Biochemist: We're looking at a nanobody against a DUF4440 domain-containing protein from Acidobacteriota. It covers a patch made of one helix and the neighbouring strands, with acidic, greasy and basic areas side by side. Both chains are numbered sequentially from their first residue.
Target sequence: MGNEIEQELSELAADWAAAMVANDAERIGGVMADEWVMVSDRGIASKEYLLELIRSGELTHSRFEAVSDLRIMVYGESAVLTARVENTAHFRGQAFKADEWTTDHFVKRDGRWVCVLSQITAALNESRGE
Starting nanobody: QVQLVESGGGLVQTGDSLRLSCAASGRTSIIFEMGWFRQAPGKERELVAAIGSIGGSTYYADFAKGRFTISRDNAKNMLYLRMSSLKPEDTAVYYCAAAISFIGRPYGEDPDYWGQGTQVTVSS

Predicted complex (target, then binder):
């Protein structure tokens, strides 16, 4: 709603998405806690794994867009953000399109919100099938 | 930039057990999944088992189910294959393999790195 924390988190999420499409590993990593992981149907990927692939150019994103409203729930010094995200990743010259409900868990540390977990759930039947 | 070295092969009897090991070194932070393949004389290389990254699930070829167990020690960058109830048809060179791709691919497809292989021979 209109509170300052929700606006701050909404802006942080937008900045993070922009960093993904800019393929800027430092900006992407700046949002993530050291212990951040991504959980998906493929398992658990670490911050180091993801950022090393982005830094080397082996993994890039050409699209990373929220296609739903951003749902924000704040619980003291933690917050859960959920949106439906469409993205296009490129790995070894192949494009991979995804349509996913993404949930990001943020905690406030030293006056900053950092993401500790991203959970990915594939959206409807025309999402990534491979 | 990733090196894989297998060990633990050898000559065993039908019904024996054997544990293969694979040490990974170099750029190990980009390894998403690891697996074991085998190649018998005159046959094509085939997947035996695969295991994902952190907390990863396992996959076994039908011939390996119930007899072979894959495991991974991330702290030591080691991959293992415990083989039990061995049969002469398990005779093959066994290869450790690793893949960096997590996107849209079944386990065991298109490995990026291969070891040199270790011979397993099962006599009747």
């Amino acid at each position: 709603m209109g509170n300052e924390i929700e606006q701050e988190l909404s802006e942080l999420a937008a900045d993070w998405a922009a960093a993904m499409v800019a393929n800027d590993a430092e900006r992407i990593g700046g949002v993530m806690a050291d212990e951040w992981v991504m959980v998906s149907d493929r398992g658990i990927a670490s911050k180091e794994y993801l950022l090393e692939l982005i830094r080397s150019g082996e993994l890039t994103h050409s699209r990373f867009e929220a296609v739903s409203d951003l749902r924000i729930m704040v619980y003291g010094e933690s917050a859960v953000l959920t949106a439906r995200v469409e993205n296009t990743a490129h790995f070894r010259g192949q494009a991979f399109k995804a349509d996913e409900w993404t949930t990001d868990h943020f905690v406030k540390r030293d006056g900053r919100w950092v993401c500790v977990l991203s959970q990915i759930t594939a959206a409807l039947n025309e999402s990534r099938g491979e | 930039q990733v090196q894989l070295v297998e060990s633990g092969g050898g000559l065993v009897q039908t019904g024996d057990s054997l544990r293969l090991s694979c040490a990974a070194s170099g750029r190990t932070s980009i390894i998403f999944e690891m697996g074991w393949f085998r190649q018998a004389p005159g046959k094509e290389r085939e997947l035996v088992a695969a295991i994902g990254s952190i907390g990863g699930s396992t996959y076994y070829a039908d011939f390996a189910k119930g007899r072979f167990t894959i495991s991974r020690d991330n702290a030591k960058n080691m991959l293992y294959l415990r083989m039990s109830s061995l049969k002469p048809e398990d005779t093959a060179v066994y290869y450790c393999a690793a893949a960096i791709s997590f996107i849209g691919r079944p386990y065991g497809e298109d490995p990026d790195y291969w070891g040199q292989g270790t011979q397993v021979t099962v006599s009747s």
What does the starting design hold on to?

Structural biologist: In the model, three areas. On the target's helix, Glu52 and nearby Glu58 attract the binder's Arg27 and Ser29, while Ile30 rests against Glu52 and Leu53. On the strands, the binder's Ile54 covers Ile44 and Ser46, and its CDR3 lays Ile100, Ser101, Phe102 and Ile103 over Met38, Tyr49, Leu59, Phe91 and Phe96. Between them sits the target's Arg42, paired with the binder's Glu33 and flanked by Phe32. At the edge, the binder's Asp112 pairs with Arg92. Structures and binding verdicts alike are computed from modelled interfaces, not measured.

Biochemist: Start with S29F + F102L. Ser29, in CDR1, hydrogen-bonds to the target's Glu52; Phe102, in CDR3, sits among Met38, Tyr49 and Leu59. If we make both replacements, do we lose affinity?

Structural biologist: Yes, predicted affinity falls by a wide margin, so the starting design remains the working design. The model can't place this variant reliably, so its new contacts can't be read. One likely factor is that Phe29 has no polar side-chain group to replace serine's hydrogen bond, but the two changes can't be separated.

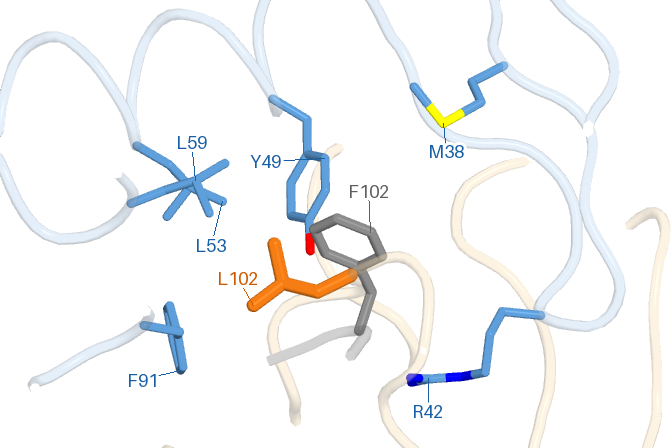
Close-up of F102L, with the old side chain in gray, the new one in orange and the target's Met38, Arg42, Tyr49, Leu53, Leu59 and Phe91 in blue. Only one of the repeated predictions is pictured each time, with dashes for its possible hydrogen bonds; a bond that most other predictions lack is treated as absent in the text.

Biochemist: Next, I54G + F102S. Ile54 is the CDR2 residue over the target's Ile44 and Ser46. With respect to the target, does this variant bind more tightly than the working design?

Structural biologist: No; predicted binding is far weaker, and the working design stands. Again there is no trustworthy placement. Both replacements remove greasy surface facing a largely greasy patch, which probably matters, though neither can be blamed alone.

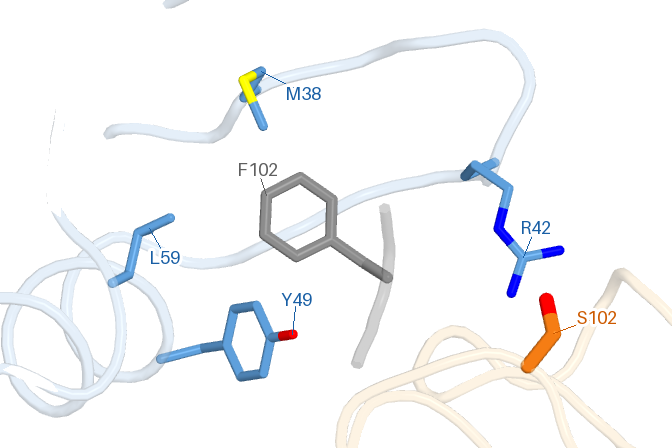
Close-up of F102S, with the variant laid onto the earlier design's pose, near the target's Met38, Arg42, Tyr49 and Leu59.

Biochemist: S29F + I54A puts Phe29 together with a much smaller CDR2 side chain. Should it be considered a gain-of-binding variant?

Structural biologist: No, it is predicted to lose a great deal of binding, so nothing is carried forward. The pose is unreliable here too. Ala54 offers less surface to Ile44 and Ser46, and Phe29 can't supply serine's side-chain hydrogen bond; either could contribute.

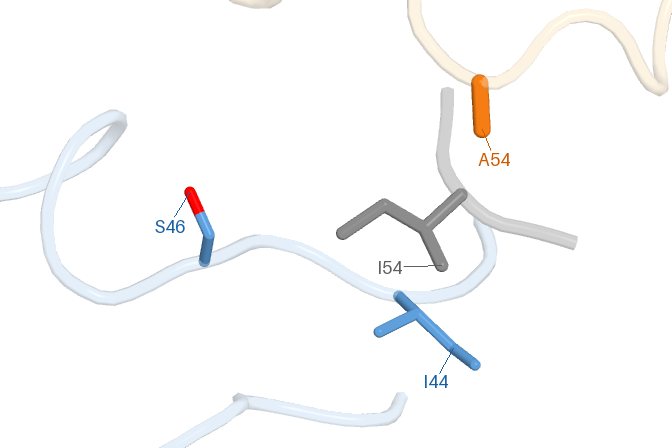
Close-up of I54A beside the target's Ile44 and Ser46.

Biochemist: Now I30P + E33S, both in CDR1. Ile30 lies against the target's Glu52 and Leu53, and Glu33 makes the salt bridge with Arg42. Would this be considered an affinity-maturing change?

Structural biologist: No, the model says it erodes affinity severely, and the working design is unchanged. With no dependable pose, the cause stays open. Ser33 has no charge to pair with Arg42, and that is a plausible part of the loss.

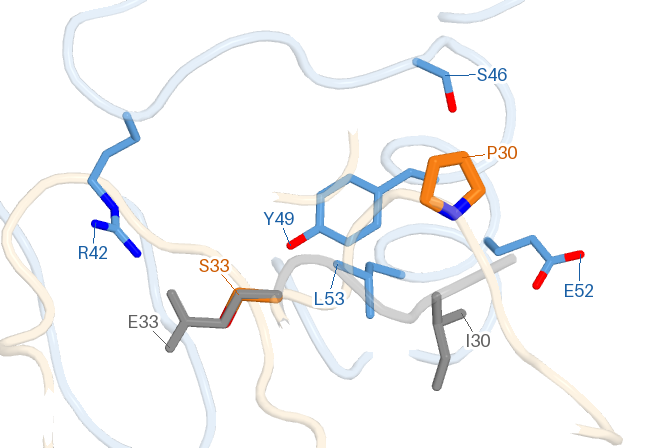
Close-up of I30P and E33S, with the variant laid onto the earlier design's pose, near the target's Arg42, Ser46, Tyr49, Glu52 and Leu53.

Biochemist: Turn to the far part of CDR3 with G104T + Y107L. Gly104 has no lasting contact, and Tyr107 only grazes the target's Arg42. Does the pair help or hurt?

Structural biologist: Neither, by prediction; the working design is kept. Thr104 gains a backbone hydrogen bond to Arg42 and touches Phe96, while Leu107 loses the light contact with Arg42. The contacts don't explain why the additions at 104 bring no predicted gain.

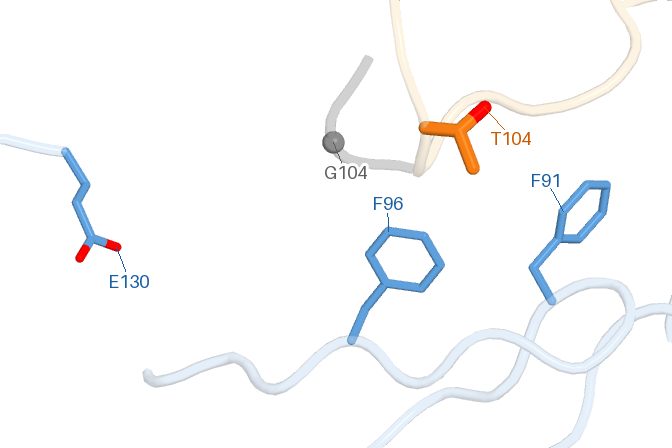
Close-up of G104T with the target's Phe91, Phe96 and Glu130.

Biochemist: R27H + I54M changes Arg27, which forms salt bridges with the target's Glu52 and Glu58, and lengthens the CDR2 side chain. If we make it, do we lose affinity?

Structural biologist: Yes, predicted affinity drops sharply, and neither replacement is kept. The variant has no reliable pose. Histidine carries positive charge less dependably than arginine, so weaker pairing with the two glutamates may contribute; Met54's share is unknown.

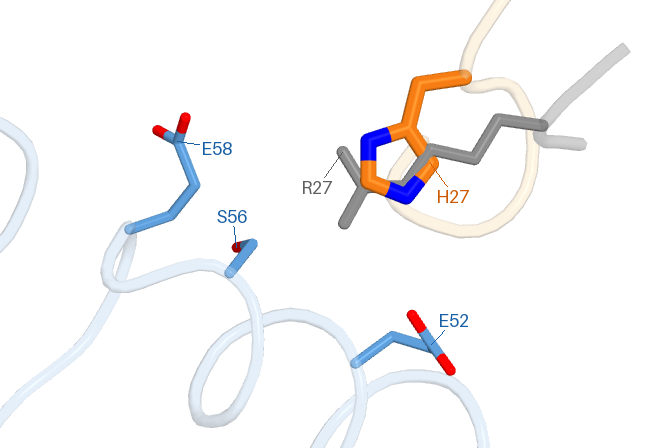
Close-up of R27H near the target's Glu52, Ser56 and Glu58.

Biochemist: Then I54L + S101F. Leucine is close to isoleucine in size, but Phe101 is far larger than the serine that touches the target's Phe91. Does this variant bind more tightly than the working design?

Structural biologist: Yes, it is predicted to bind more tightly, and it becomes the new working design. Phe101 now reaches Leu59, Phe91 and Phe96, and neighbouring Phe102 adds contact with Arg42. Leu54 stays on Ile44 but gives up Ser46. The likeliest reason is the added aromatic surface on a greasy patch, though leucine's effect isn't isolated.

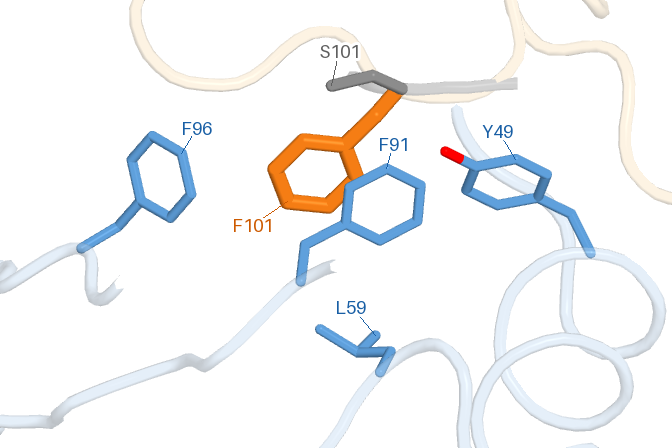
Close-up of S101F with the target's Tyr49, Leu59, Phe91 and Phe96.

Biochemist: From that design, E33Q + Y107R removes the negative charge facing the target's Arg42 and adds a positive one nearby. Should it be considered a gain-of-binding variant?

Structural biologist: No, binding is predicted to be neutral, so the working design stays. Gln33 loses its steady contact, while Arg107 forms a salt bridge with the target's Asp41, despite lying close to the like-charged Arg42. The pose also shifts: Arg27 gives up its salt bridge with Glu58, and Ile100 its backbone hydrogen bond to Tyr49. The new charge pair may offset some of what is lost.

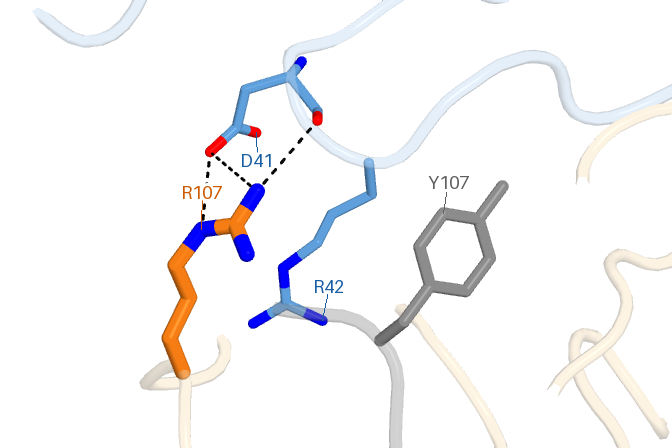
Close-up of Y107R, with the old binder laid onto the new pose, near the target's Asp41 and Arg42.

Biochemist: A gentler version is E33D + Y107F, which keeps the acid at 33 and an aromatic ring at 107. Would it be considered an affinity-maturing change?

Structural biologist: No, it is predicted to erode affinity, and the working design holds. Asp33 still pairs with Arg42, and Phe107 now rests on that arginine. But the pose shifts, and the binder's Phe32 loses Arg42, Ala45 and Tyr49. That lost aromatic contact probably outweighs the local gains.

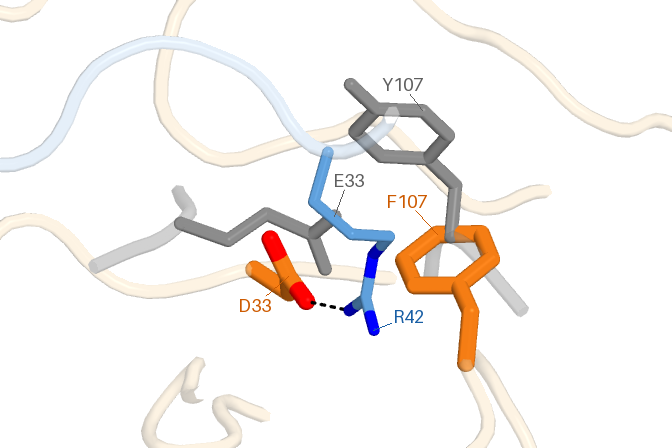
Close-up of E33D and Y107F around the target's Arg42.

Biochemist: Phe32 itself changes in F32Q + S53I. The other site, Ser53 in CDR2, uses its side chain to hydrogen-bond to the backbone of the target's Ile44. Does the pair help or hurt?

Structural biologist: Hurts, according to the prediction, so neither is adopted. Gln32 still touches Ala45 and Tyr49 but leaves Arg42, and Ile53 has no steady contact. Phe102 picks up Ala45. Losing an aromatic ring and a polar contact together is a reasonable explanation, with the shares unresolved.

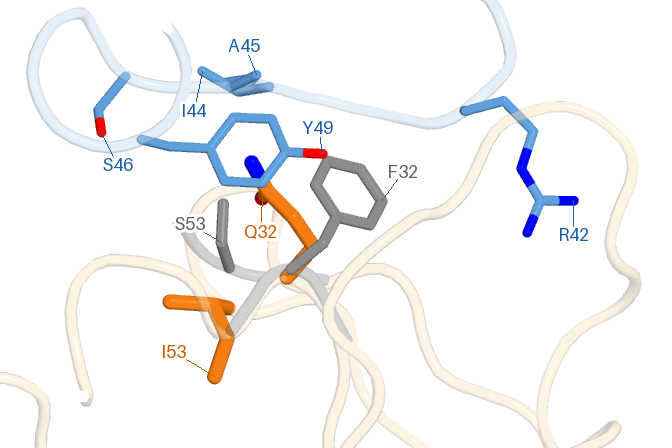
Close-up of F32Q and S53I with the target's Arg42, Ile44, Ala45, Ser46 and Tyr49.

Biochemist: Back to CDR3 with F102Q + Y107G. In the working design, Phe102 touches Met38, Arg42 and Tyr49 and makes a backbone hydrogen bond to Arg42. If we make these replacements, do we lose affinity?

Structural biologist: Yes, a large predicted loss, and the working design is retained. Gln102 merely brushes Arg42, and Gly107 touches nothing steadily. Ile103 also leaves Phe96, and Arg105 loses its own backbone hydrogen bond to Arg42. The damage spreads along the loop, perhaps because the polar Gln102 suits the greasy contacts poorly.

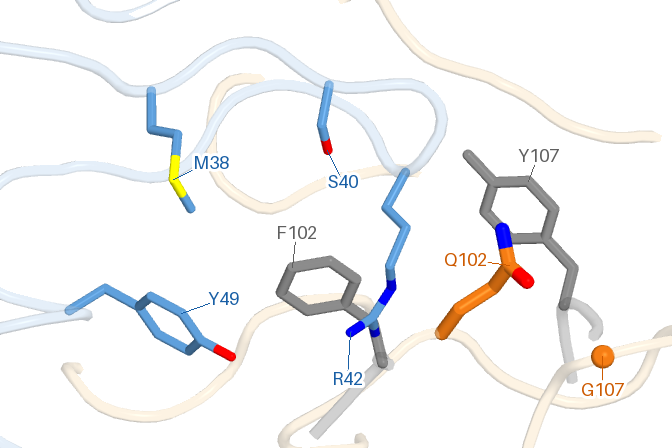
Close-up of F102Q and Y107G with the target's Met38, Ser40, Arg42 and Tyr49.

Biochemist: F32L + F101I swaps two aromatic side chains for aliphatic ones. With respect to the target, does this variant bind more tightly than the working design?

Structural biologist: No; predicted binding is weaker, and both phenylalanines stay. Leu32 keeps Ala45 and Tyr49 but loses Arg42. Ile101 gives up Leu59, Phe91 and Phe96 for a faint touch on Tyr49. Less aromatic surface is the probable reason, though the pair doesn't show which site matters more.

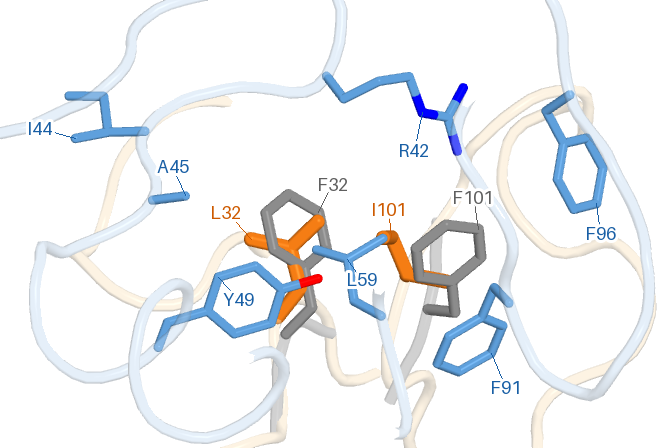
Close-up of F32L and F101I with the target's Arg42, Ile44, Ala45, Tyr49, Leu59, Phe91 and Phe96.

Biochemist: S53W + F101W goes the other way, towards larger aromatics. Should it be considered a gain-of-binding variant?

Structural biologist: No, predicted binding is neutral, so the working design carries on. Trp53 trades the hydrogen bond to Ile44's backbone for contact with Ser46. Trp101 moves to Met38, Ser40 and Arg42 and makes a backbone hydrogen bond to Tyr49, while Phe102 takes over Leu59 and Phe91 and adds Ala89. The pose shifts, and Ile100 loses its backbone hydrogen bond to Tyr49. Gains and losses seem to balance.

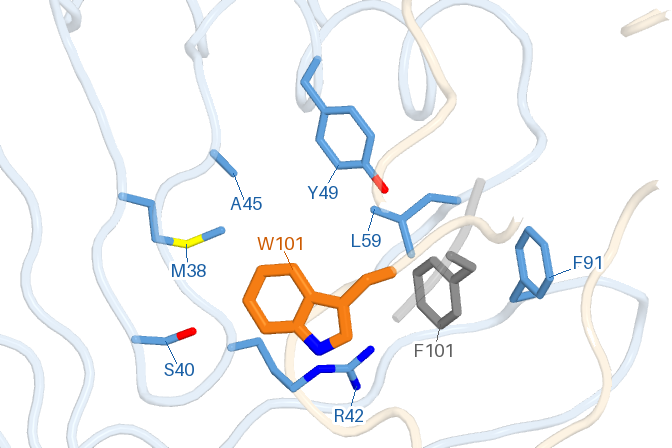
Close-up of F101W with the target's Met38, Ser40, Arg42, Ala45, Tyr49, Leu59 and Phe91.

Biochemist: S29L + F102Y puts a greasy residue at 29, where serine now lies against the target's Glu48, and adds a hydroxyl at 102. Would it be considered an affinity-maturing change?

Structural biologist: No, affinity is predicted to erode heavily, leaving the working design in place. The pose can't be trusted. Greasy Leu29 is a poor match for an acidic area, which may explain part of it; the role of Tyr102 is unclear.

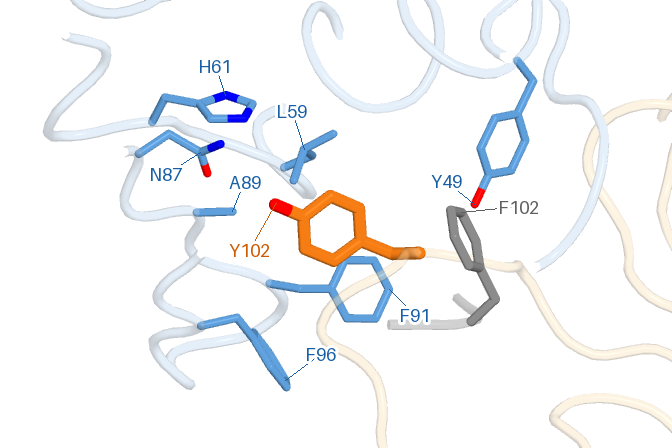
Close-up of F102Y, with the variant laid onto the earlier design's pose, near the target's Tyr49, Leu59, His61, Asn87, Ala89, Phe91 and Phe96.

Biochemist: I100P + R105Y touches two CDR3 residues that make backbone hydrogen bonds, Ile100 to the target's Tyr49 and Arg105 to Arg42. Does it help or hurt?

Structural biologist: Hurts, and badly, in the prediction; neither replacement is kept. No pose is dependable. Proline's rigid ring restricts the backbone, which could disturb the bond at 100, but Tyr105 may share the blame.

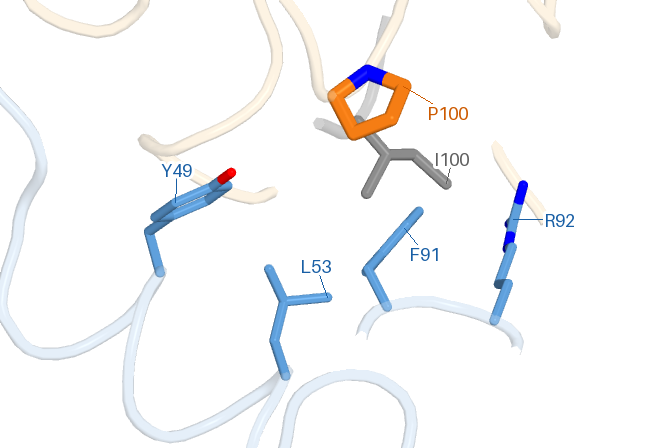
Close-up of I100P, with the variant laid onto the earlier design's pose, near the target's Tyr49, Leu53, Phe91 and Arg92.

Biochemist: G52N + F102P gives CDR2 a polar side chain where glycine has no steady contact, and puts proline at 102. If we make it, do we lose affinity?

Structural biologist: No, we gain it, by prediction, and this variant becomes the working design. Asn52 touches Gly43 and Ile44, and its side chain hydrogen-bonds to Ile44's backbone. Pro102 gives up Met38 and Tyr49 but keeps both its contact with Arg42 and its backbone hydrogen bond there. Ser29 regains its hydrogen bond to Glu52, Phe32 adds Gly43, and Tyr107 settles on Arg42; only Ile103's contact with Phe96 goes. Asn52's new polar contact is a plausible source of the gain, but proline's part isn't separated.

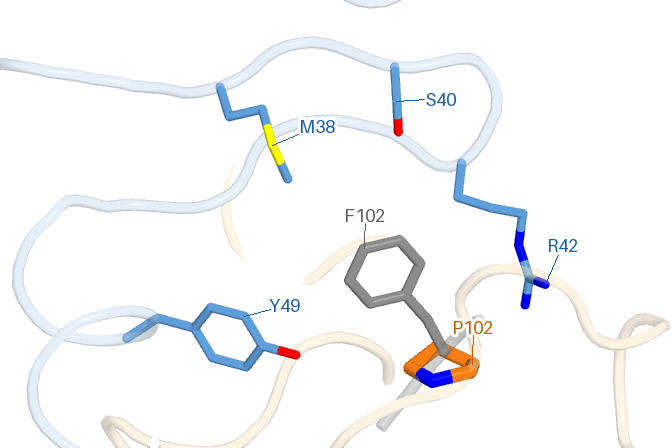
Close-up of F102P with the target's Met38, Ser40, Arg42 and Tyr49.

Biochemist: Lastly, I103G + G104R. Ile103 has only light contact with Met38, Arg42 and Phe96, and Gly104 has none that lasts. Does this variant bind more tightly than the working design?

Structural biologist: No; predicted binding is weaker, so the previous variant stays ahead. Neither new residue finds a steady contact. Elsewhere, Ser29 loses its hydrogen bond to Glu52, Glu33 its salt bridge with Arg42, and Arg105 its backbone hydrogen bond to Arg42. An extra positive charge near Arg42 may be unhelpful, but the contacts don't settle it.

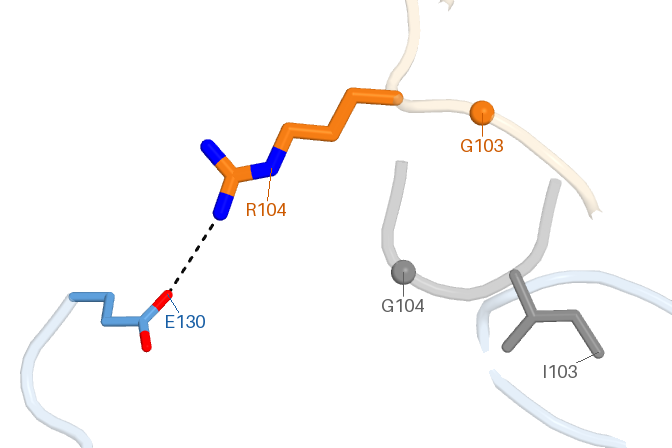
Close-up of I103G and G104R, with the old binder laid onto the new pose, near the target's Glu130.

Biochemist: So which design finishes on top?

Structural biologist: The one carrying G52N + I54L + S101F + F102P. It is predicted to bind far better than the starting design, with moderate confidence in its modelled interface. Whether it binds in reality is unknown.
Final nanobody: QVQLVESGGGLVQTGDSLRLSCAASGRTSIIFEMGWFRQAPGKERELVAAINSLGGSTYYADFAKGRFTISRDNAKNMLYLRMSSLKPEDTAVYYCAAAIFPIGRPYGEDPDYWGQGTQVTVSS

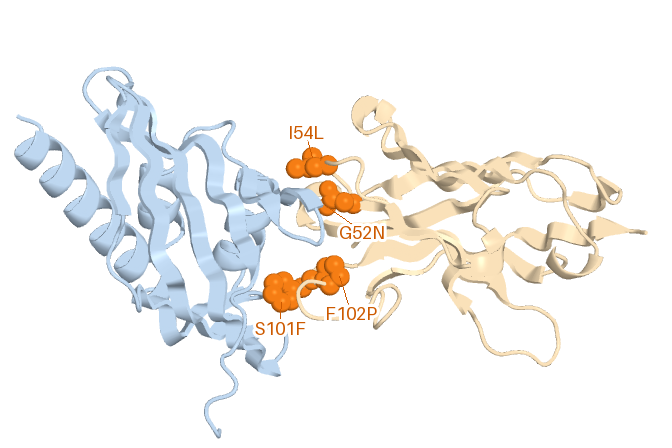
The whole final complex, with the target in pale blue, the binder in pale orange and the side chains that differ from the start as orange spheres.

Biochemist: What does this target want from a binder, then?

Structural biologist: For the acidic helix, the predictions favor Arg27 and a small, polar Ser29; variants with Phe or Leu at 29 all fare far worse, though always alongside another change. Ile30 covers Glu52 and Leu53, and only proline was tried there.

Around Arg42, they favor an aromatic at 32, since Gln and Leu both sit in weaker pairs. Glu33 supplies a matching charge, but E33Q + Y107R holds level, so that salt bridge isn't clearly essential. Position 107 tolerates Leu and Arg in neutral pairs.

Over Ile44, a mid-sized aliphatic at 54 looks best: Leu is in the leading design, while Gly, Ala and Met appear only in failing pairs. Asn52 adds a polar hold on the same strand.

For the greasy patch of Leu59, Phe91 and Phe96, a large aromatic at 101 is favored: Phe comes with a gain, Trp holds level and Ile comes with a loss. At 102, Leu, Ser, Gln and Tyr all sit in strongly weakened pairs, yet Pro sits in an improved one, so keeping the backbone bond to Arg42 may matter more than side-chain bulk. Avoid proline at 100 and Tyr at 105, with the caution that they were tried only together. Asp112's salt bridge with Arg92 persists in the final model, but no replacement tests it.